Designing an antibody against molybdopterin-guanine dinucleotide biosynthesis protein B

The target, from Alphaproteobacteria (residues written without a prefix): MKIFGITGWSGSGKTTLMVKLLEDLIKRGFKVSTIKHTHHSVDVDRPGKDSFEHRHAGAHEVMLTGAKRWALMRELRGSQEPDMQTLLDRMEFVDIVLVEGFKRYLHPKLEIFRPKIGKPMIAAKDKTIVAIATDEQALPQINLPVLDIDNVPMITEFVISHLGFNKRGSSDTT

The starting antibody Fv (heavy chain H: and light chain L:, each numbered sequentially): VH: QVQLQQSGAELMKPGASVKISCKATGYSFDYYLIEWVKQRPGHGLEWIGEIIFGYGRTHYNEKFKGKATFTADKSSNTAYMQLSSLTSEDSAVYYCARTDSGSSYGMKYWGQGTSVTVSS VL: DIKMTQSPSSMYASLGERVTITCKASQDIDDYLNWFQQKPGKSPKTLIYRASYLADGVPSRFSGSGSGQDYSLTISSLEYEDMGIYYCLQYDGYTNTFGSGTKLEIK

Here is the predicted structure of the unmutated complex.
Amino acid sequence: MKIFGITGWSGSGKTTLMVKLLEDLIKRGFKVSTIKHTHHSVDVDRPGKDSFEHRHAGAHEVMLTGAKRWALMRELRGSQEPDMQTLLDRMEFVDIVLVEGFKRYLHPKLEIFRPKIGKPMIAAKDKTIVAIATDEQALPQINLPVLDIDNVPMITEFVISHLGFNKRGSSDTT
Amino acid sequence: QVQLQQSGAELMKPGASVKISCKATGYSFDYYLIEWVKQRPGHGLEWIGEIIFGYGRTHYNEKFKGKATFTADKSSNTAYMQLSSLTSEDSAVYYCARTDSGSSYGMKYWGQGTSVTVSS
Amino acid sequence: DIKMTQSPSSMYASLGERVTITCKASQDIDDYLNWFQQKPGKSPKTLIYRASYLADGVPSRFSGSGSGQDYSLTISSLEYEDMGIYYCLQYDGYTNTFGSGTKLEIK
């Protein structure tokens, strides 16, 4: 399965683009899953729920399952965070995994750059950025592909091509 | 456990080209960095550049642009460095080193080194 | 380009002494700094990564400290097996830069 990242400063529209890209990829027949890495403490359940009570009683993992979906929660309790491969090994095989976060990982990423946010372009220091999606018509002195953030089909085509899903001899650079 | 095996020592004439290989074995993600490092006596360790294995993006120390060229063969899990227009200043031991994806642990694994000697 | 100034270039120390080697970067490198040990005829071996984290299998007498532009490697009690050449490496962003090295010898 192939991995592709979406990155950008807070307020750049990462979640909006992630959802639109996911929808477009699915419409094109790709099986797609997502991973989101966060630096904040995250509770996926609430006090009073059975899973919360099991977790706080010291369970290493809690499996919550039902007719429509299931979830596995693991408490790290100070242990090292799992790397991306460990998380991928827990996931069912799909064509594409879209990743939000994991900024230090070497998978290829698209940066959403909106100059109005007033933050520097991440690609200036992040060598894994392979393209910029922006609301500007041109970004001079950029050696990367620049995509219209509002043209989701073009962004989808870039991702598919970059990951090699249009495999004819010319797209396979070994 | 990741191991890096480099190709053997090379005796070369001035003006020739040489290609050094670095084969990774063991568990690996689809993406990792292969770094190339030069060591001449008296100069210590010198970074030549890197290639992101997986999609082939390269970055070179300016000093080595035009001297070194990096390639990779994904099917054999092997990275290559070609040195062109060899001179006596290219006589050195050349190392490859690997940085894993997501690791803040740069150059975690090192190859054994490849000695290149340039003489007429 | 980020310059790395490593000192001293060489030193002598006695068994059991505390040894400190320093590296200064020409700009803030956000703790993206490694320390390596190299023995004659061998590949470099990572001792410390990300300025302060001890690499697997490295004795606890080795430690790294510092931040921003200024970093140090400390050997709390020198042992015979610690002789060799020590290098720092900055790896922030697009480029990597080694320090010039410190040759450590035992009196």

All structures and outcomes here come from computational predictions, not measurements.

1. What does H:S103Q do in CDR-H3, where the serine has no steady contact with the target? Predicted affinity rises. The glutamine hydrogen-bonds to the backbone of R104, probably because it reaches farther than serine. Meanwhile L:D92 switches its salt bridge from K125 to R104. This design becomes the incumbent, the best so far and the base for further mutations.

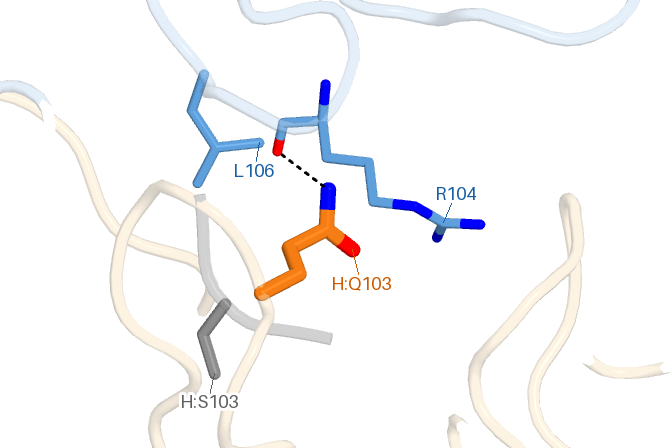
H:S103Q beside R104 and L106, with the old side chain in gray, the new one in orange and target residues in blue. In every panel, a dashed line is a polar contact in that particular model; only those that persist from model to model count as bonds in the text.

2. What about H:D30N, H:Y55K and H:S101R together? H:D30 only grazes M1. H:Y55 and H:S101 both hydrogen-bond to the L106 backbone, and the tyrosine also lies against H107, P108 and V130. Predicted affinity falls sharply, and the antibody can no longer be placed reliably. Added positive charge may suit this lysine- and arginine-rich surface poorly.

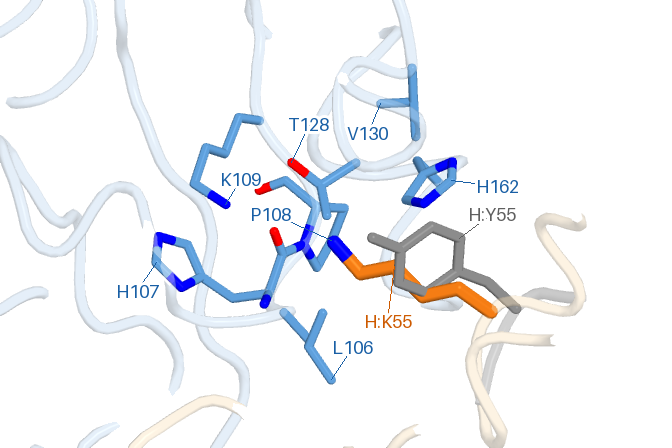
H:Y55K laid onto the earlier design's pose, near L106, H107, P108 and V130.

3. How do H:E50Q, H:I52M and H:S101N fare? H:E50 forms a salt bridge with K127, H:I52 rests against K127 and T128, and H:S101 holds L106. The trio is expected to reduce affinity. Methionine keeps the isoleucine's contacts, asparagine turns to D83 and Y105, and glutamine offers K127 a neutral hydrogen bond. Losing the charge pair is a plausible cause, though H:Q103 also loses its side-chain bond to R104.

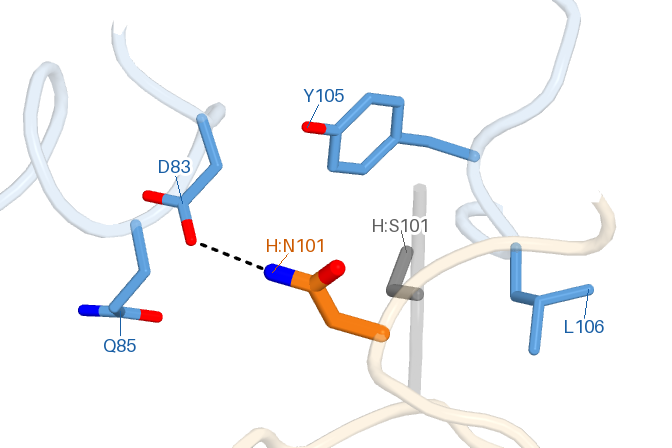
H:S101N with D83, Q85, Y105 and L106.

4. What happens with H:D30I and H:G102T? The aspartate brushes M1, and the glycine makes a backbone-to-backbone hydrogen bond with R104. Predicted affinity goes up. The isoleucine only skims M1 and I3, but the threonine nestles against R104 and Y105, while H:S101 moves from L106 to Y105 and H:F29 gains M84 and Y105. Closer packing around Y105 may explain the gain. Both mutations join the incumbent.

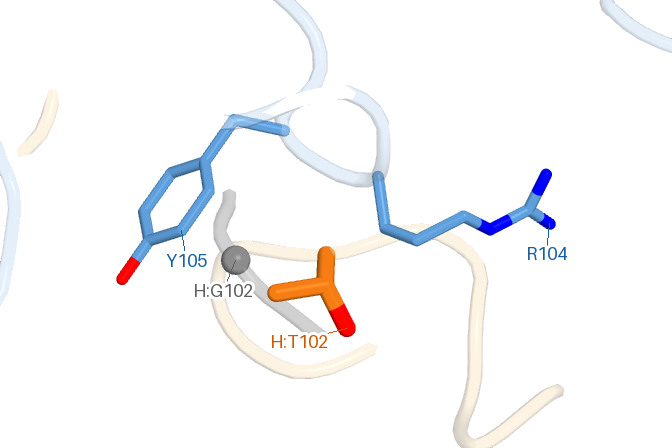
H:G102T next to R104 and Y105.

5. Where do H:L33I and H:R57H lead? The leucine touches L106 and K127, and the arginine hydrogen-bonds to the backbone of K127 and I129. Predicted affinity stays about level, so the incumbent stands. Isoleucine preserves the leucine's contacts, while histidine gives up the hydrogen bonds and leans on V130, perhaps an even trade.

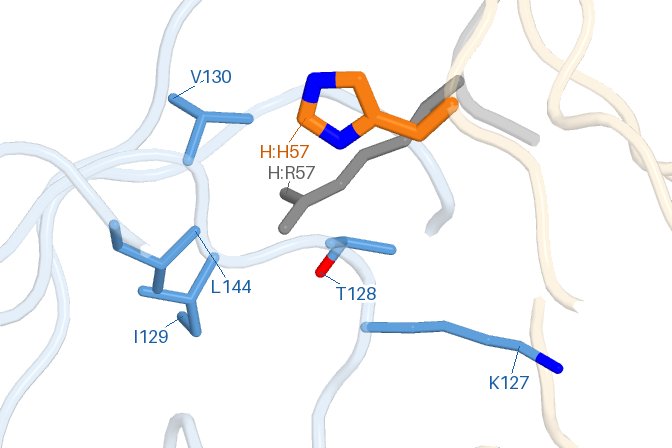
H:R57H near K127, I129 and V130.

6. Does L:N96Y matter, at a CDR-L3 position with no lasting target contact? Predicted affinity hardly moves, and the mutation is set aside. The tyrosine does hydrogen-bond to K127, but that lysine already pairs with H:E50, so another partner may add little.

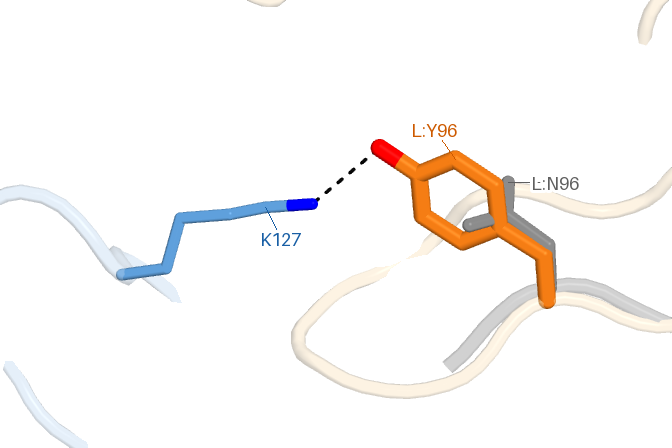
L:N96Y beside K127.

7. What comes of H:F29I with H:Q103W? The phenylalanine sits against M84, Q85 and Y105. In the incumbent, the glutamine touches R104 and L106, hydrogen-bonds to D126 and pairs its backbone with that of R104. Affinity is expected to remain much the same, and neither mutation is kept. The isoleucine loses touch with the target, while tryptophan retains the backbone bond and spreads across K103, R104, L106, D126 and T128. The changes could offset each other, or both could be minor.

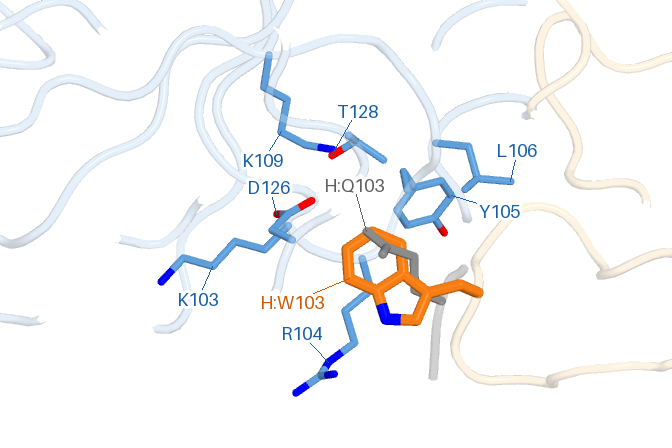
H:Q103W among K103, R104, L106, D126 and T128.

8. And H:Y32F with L:Y94W? H:Y32 has only marginal contact with L106, whereas L:Y94 runs along A124 to K127 and hydrogen-bonds to the backbone of A123 and D126. Predicted affinity falls. The phenylalanine remains peripheral, and tryptophan bonds to A123 and A124 but loses D126. The bulkier ring may fit this stretch less well, although the mutations are not tested separately.

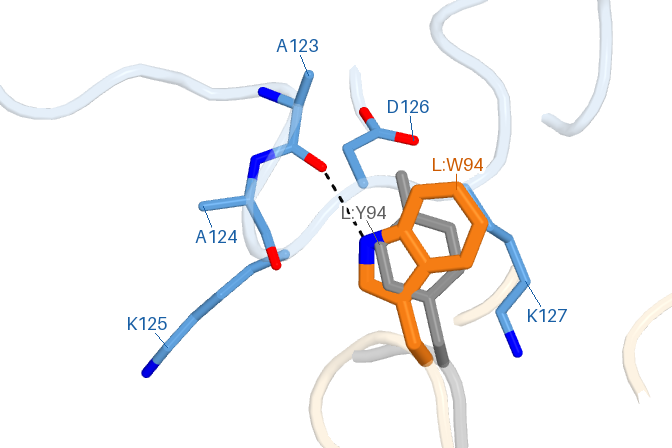
L:Y94W along the stretch from A123 to K127.

9. What follows from H:E50A and H:I52D? The glutamate is the salt-bridge partner of K127, and the isoleucine now lightly touches L106, K127 and T128. This pair is expected to reduce affinity greatly. Neither new residue holds a steady contact, and H:Y55 loses its hold on L106 and H107. A shorter acid at a nearby position apparently cannot stand in for the glutamate.

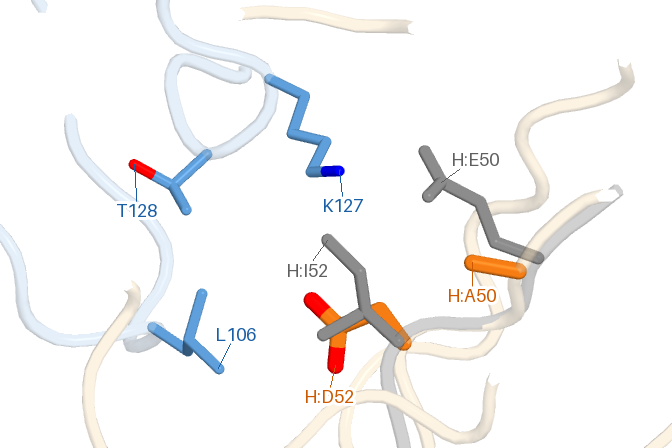
H:E50A and H:I52D near L106, K127 and T128.

10. How does the interface respond to H:I30E, H:Y31W and H:S101W? H:I30 skims M1 and I3, H:Y31 contacts I3 and L106 to P108, and H:S101 touches Y105. Predicted affinity drops steeply. Yet the glutamate forms a salt bridge with K2, H:W31 keeps the tyrosine's partners, and H:W101 reaches I3, M84, Q85, Y105 and L106. These contacts do not explain the drop, though crowding is possible, since H:F29 loses M84 and Y105.

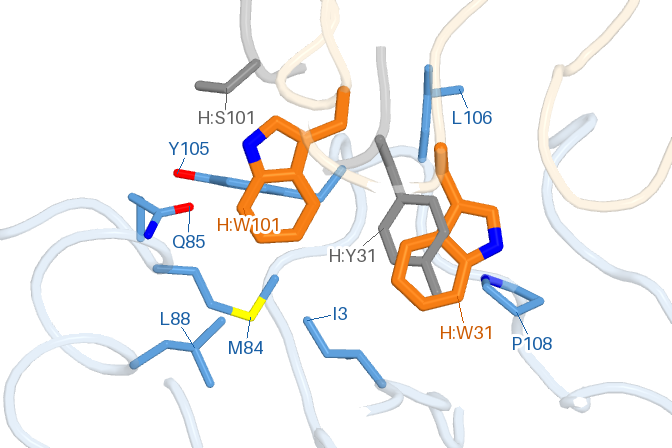
H:Y31W and H:S101W among I3, M84, Q85, Y105, L106 and P108.

11. What does H:Q103W do alone, replacing the glutamine that contacts R104, L106 and D126? Predicted affinity is essentially unchanged, and glutamine stays. Tryptophan keeps the backbone bond to R104 and exchanges the D126 hydrogen bond for broader packing that includes T128. Read alongside design 7, this suggests that H:F29 contributes little too.

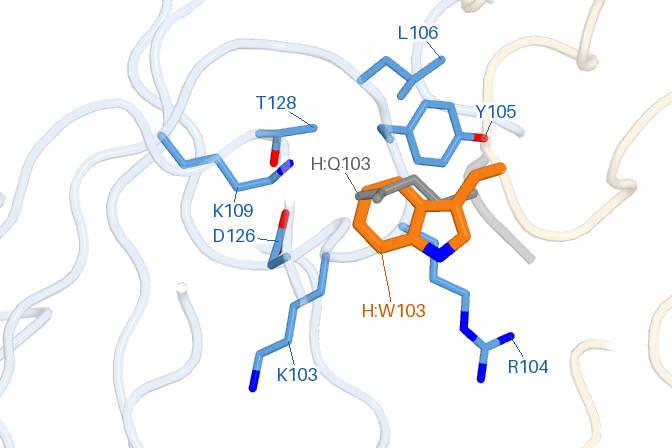
H:Q103W with R104, L106, D126 and T128.

12. What if H:T102G restores the original glycine, in place of the threonine lying against R104 and Y105? The reversal is expected to reduce affinity. Glycine scarcely reaches either residue, H:F29 loses M84 and Y105, and H:Q103 loses its backbone pairing with R104. The threonine therefore helps in its own right, probably by filling space and restraining the loop.

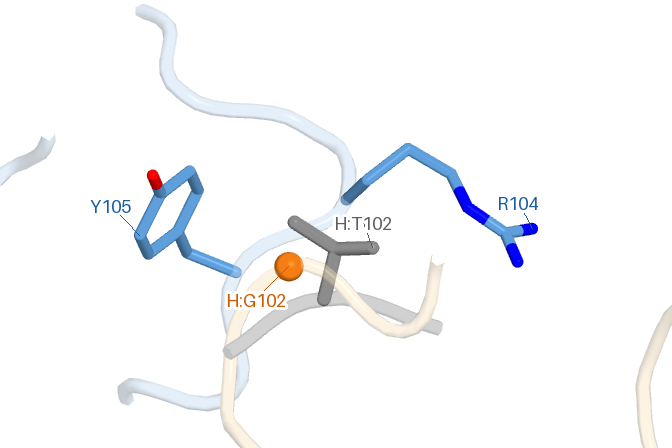
H:T102G beside R104 and Y105.

13. How do H:Y55F, H:R57H and L:G93M combine? The tyrosine contacts H107, P108 and the L106 backbone, the arginine bonds to the K127 and I129 backbone, and the glycine grazes K125 and K127. Predicted affinity falls a long way. Phenylalanine rests on P108, T128 and V130, while histidine and methionine make only faint contact. H:R57H was tolerated in design 5, so the cause may be losing the hydrogen bonds of H:Y55 and H:R57 together, or straining CDR-L3 by replacing its glycine.

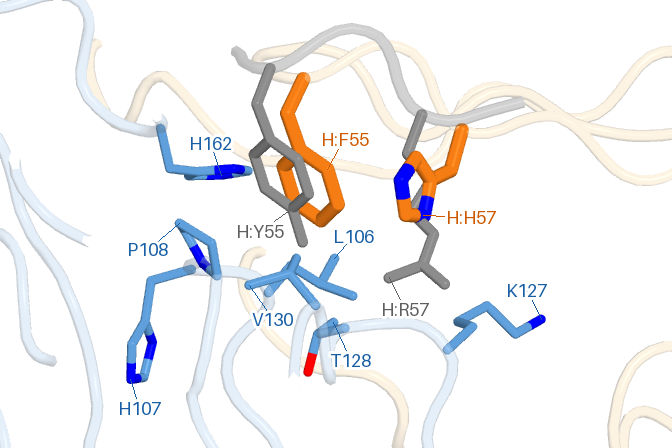
H:Y55F and H:R57H near L106, P108, K127, T128 and V130.

14. What is the effect of H:Y55M alone, at the tyrosine that meets L106, H107 and P108? No real change in affinity is predicted, and the incumbent remains. Methionine retains only the P108 contact. The tyrosine's hydrogen bond thus seems dispensable on its own, and its loss is unlikely to account fully for design 13.

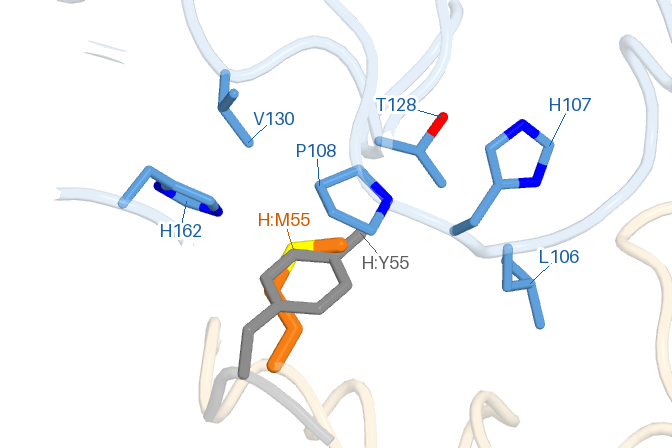
H:Y55M near L106, H107 and P108.

15. What about H:L33R, H:Y55R and H:S104D? The leucine contacts L106 and K127, the tyrosine covers L106 to P108, and the serine just brushes R104. Predicted affinity plunges, and no dependable binding arrangement emerges. As in design 2, positive charges replace uncharged contact residues, and an arginine beside K127 could be repelled. No single mutation can be blamed.

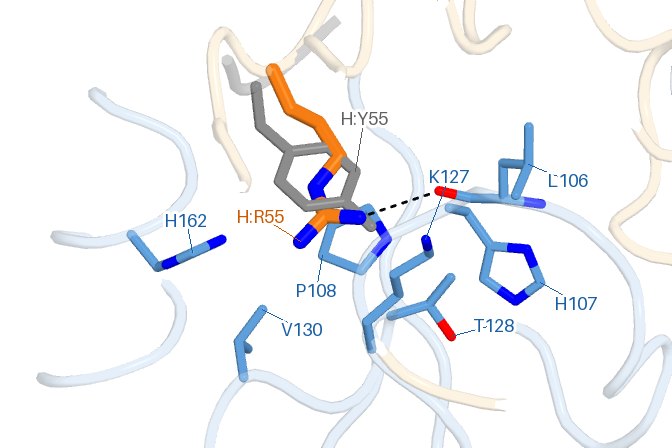
H:Y55R with L106, H107, P108, K127 and V130.

16. What do H:S104D, H:Y105S and L:N96Y do together? H:S104 lightly touches R104, and neither H:Y105 nor L:N96 has a steady contact. The combination is expected to enhance affinity. The aspartate forms a salt bridge with R104, the new serine stays clear of the target, and the new tyrosine hydrogen-bonds to K127. Since L:N96Y alone changed little, the salt bridge is the likeliest reason, though it is not isolated. All three mutations enter the incumbent.

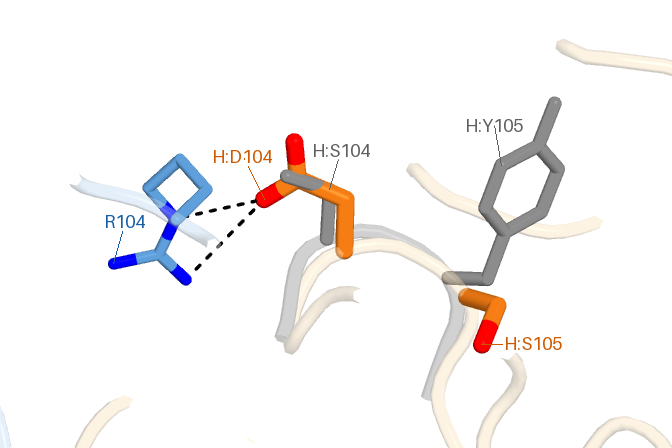
H:S104D and H:Y105S near R104.

17. How does H:T99F fare at the base of CDR-H3, where threonine has slight contact with L106? Predicted affinity falls heavily. The phenylalanine finds no steady partner, H:L33 loses L106 and K127, and H:I52 loses K127. The large ring probably pushes its neighbours out of position.

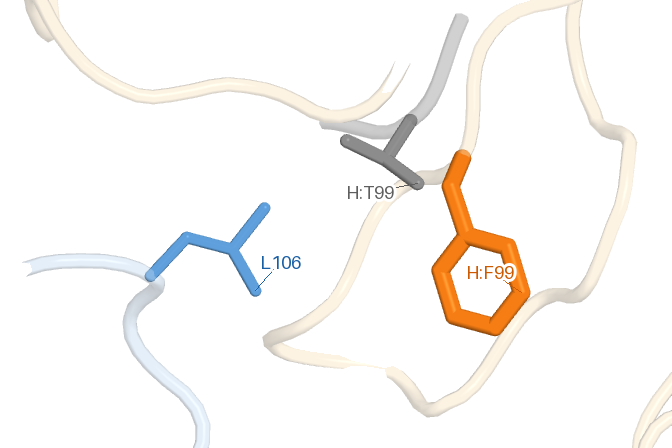
H:T99F near L106.

The best design overall is design 16, carrying H:D30I, H:G102T, H:S103Q, H:S104D, H:Y105S and L:N96Y. Its interface is modelled with confidence, and its predicted affinity is far above that of the starting antibody.

Its sequence: VH: QVQLQQSGAELMKPGASVKISCKATGYSFIYYLIEWVKQRPGHGLEWIGEIIFGYGRTHYNEKFKGKATFTADKSSNTAYMQLSSLTSEDSAVYYCARTDSTQDSGMKYWGQGTSVTVSS VL: DIKMTQSPSSMYASLGERVTITCKASQDIDDYLNWFQQKPGKSPKTLIYRASYLADGVPSRFSGSGSGQDYSLTISSLEYEDMGIYYCLQYDGYTYTFGSGTKLEIK

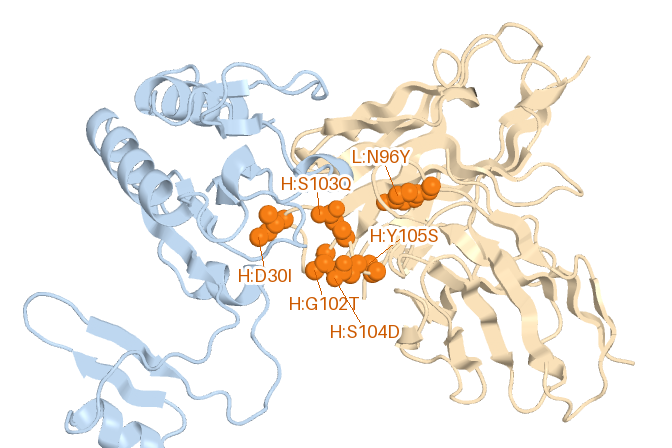
The final complex, with the target in pale blue, the binder in pale orange and side chains that differ from the start as orange spheres.

So what does this target want? The predictions favor a binder that grips two stretches, R104 to P108 and A123 to V130, with acids facing their basic residues: H:E50 at K127, H:D104 at R104 and L:D92 at K125. In CDR-H3, they favor threonine over glycine at H:102, against R104 and Y105, and a long side chain at H:103, where glutamine and tryptophan do about equally well. H:Y31 and an aliphatic residue at H:33 cover L106, with the tyrosine extending to I3 and P108. Tyrosine or methionine at H:55 supplies uncharged contact with P108, and L:Y94 follows the target's backbone from A123 to D126.

The clearest thing to avoid is a bulky ring at H:99. With less certainty, because these mutations came in groups, the predictions also argue against removing the H:E50 charge, adding positive charge at H:33, H:55 or H:101, placing tryptophan at H:31, H:101 or L:94, and replacing L:G93 while stripping the hydrogen bonds from H:55 and H:57.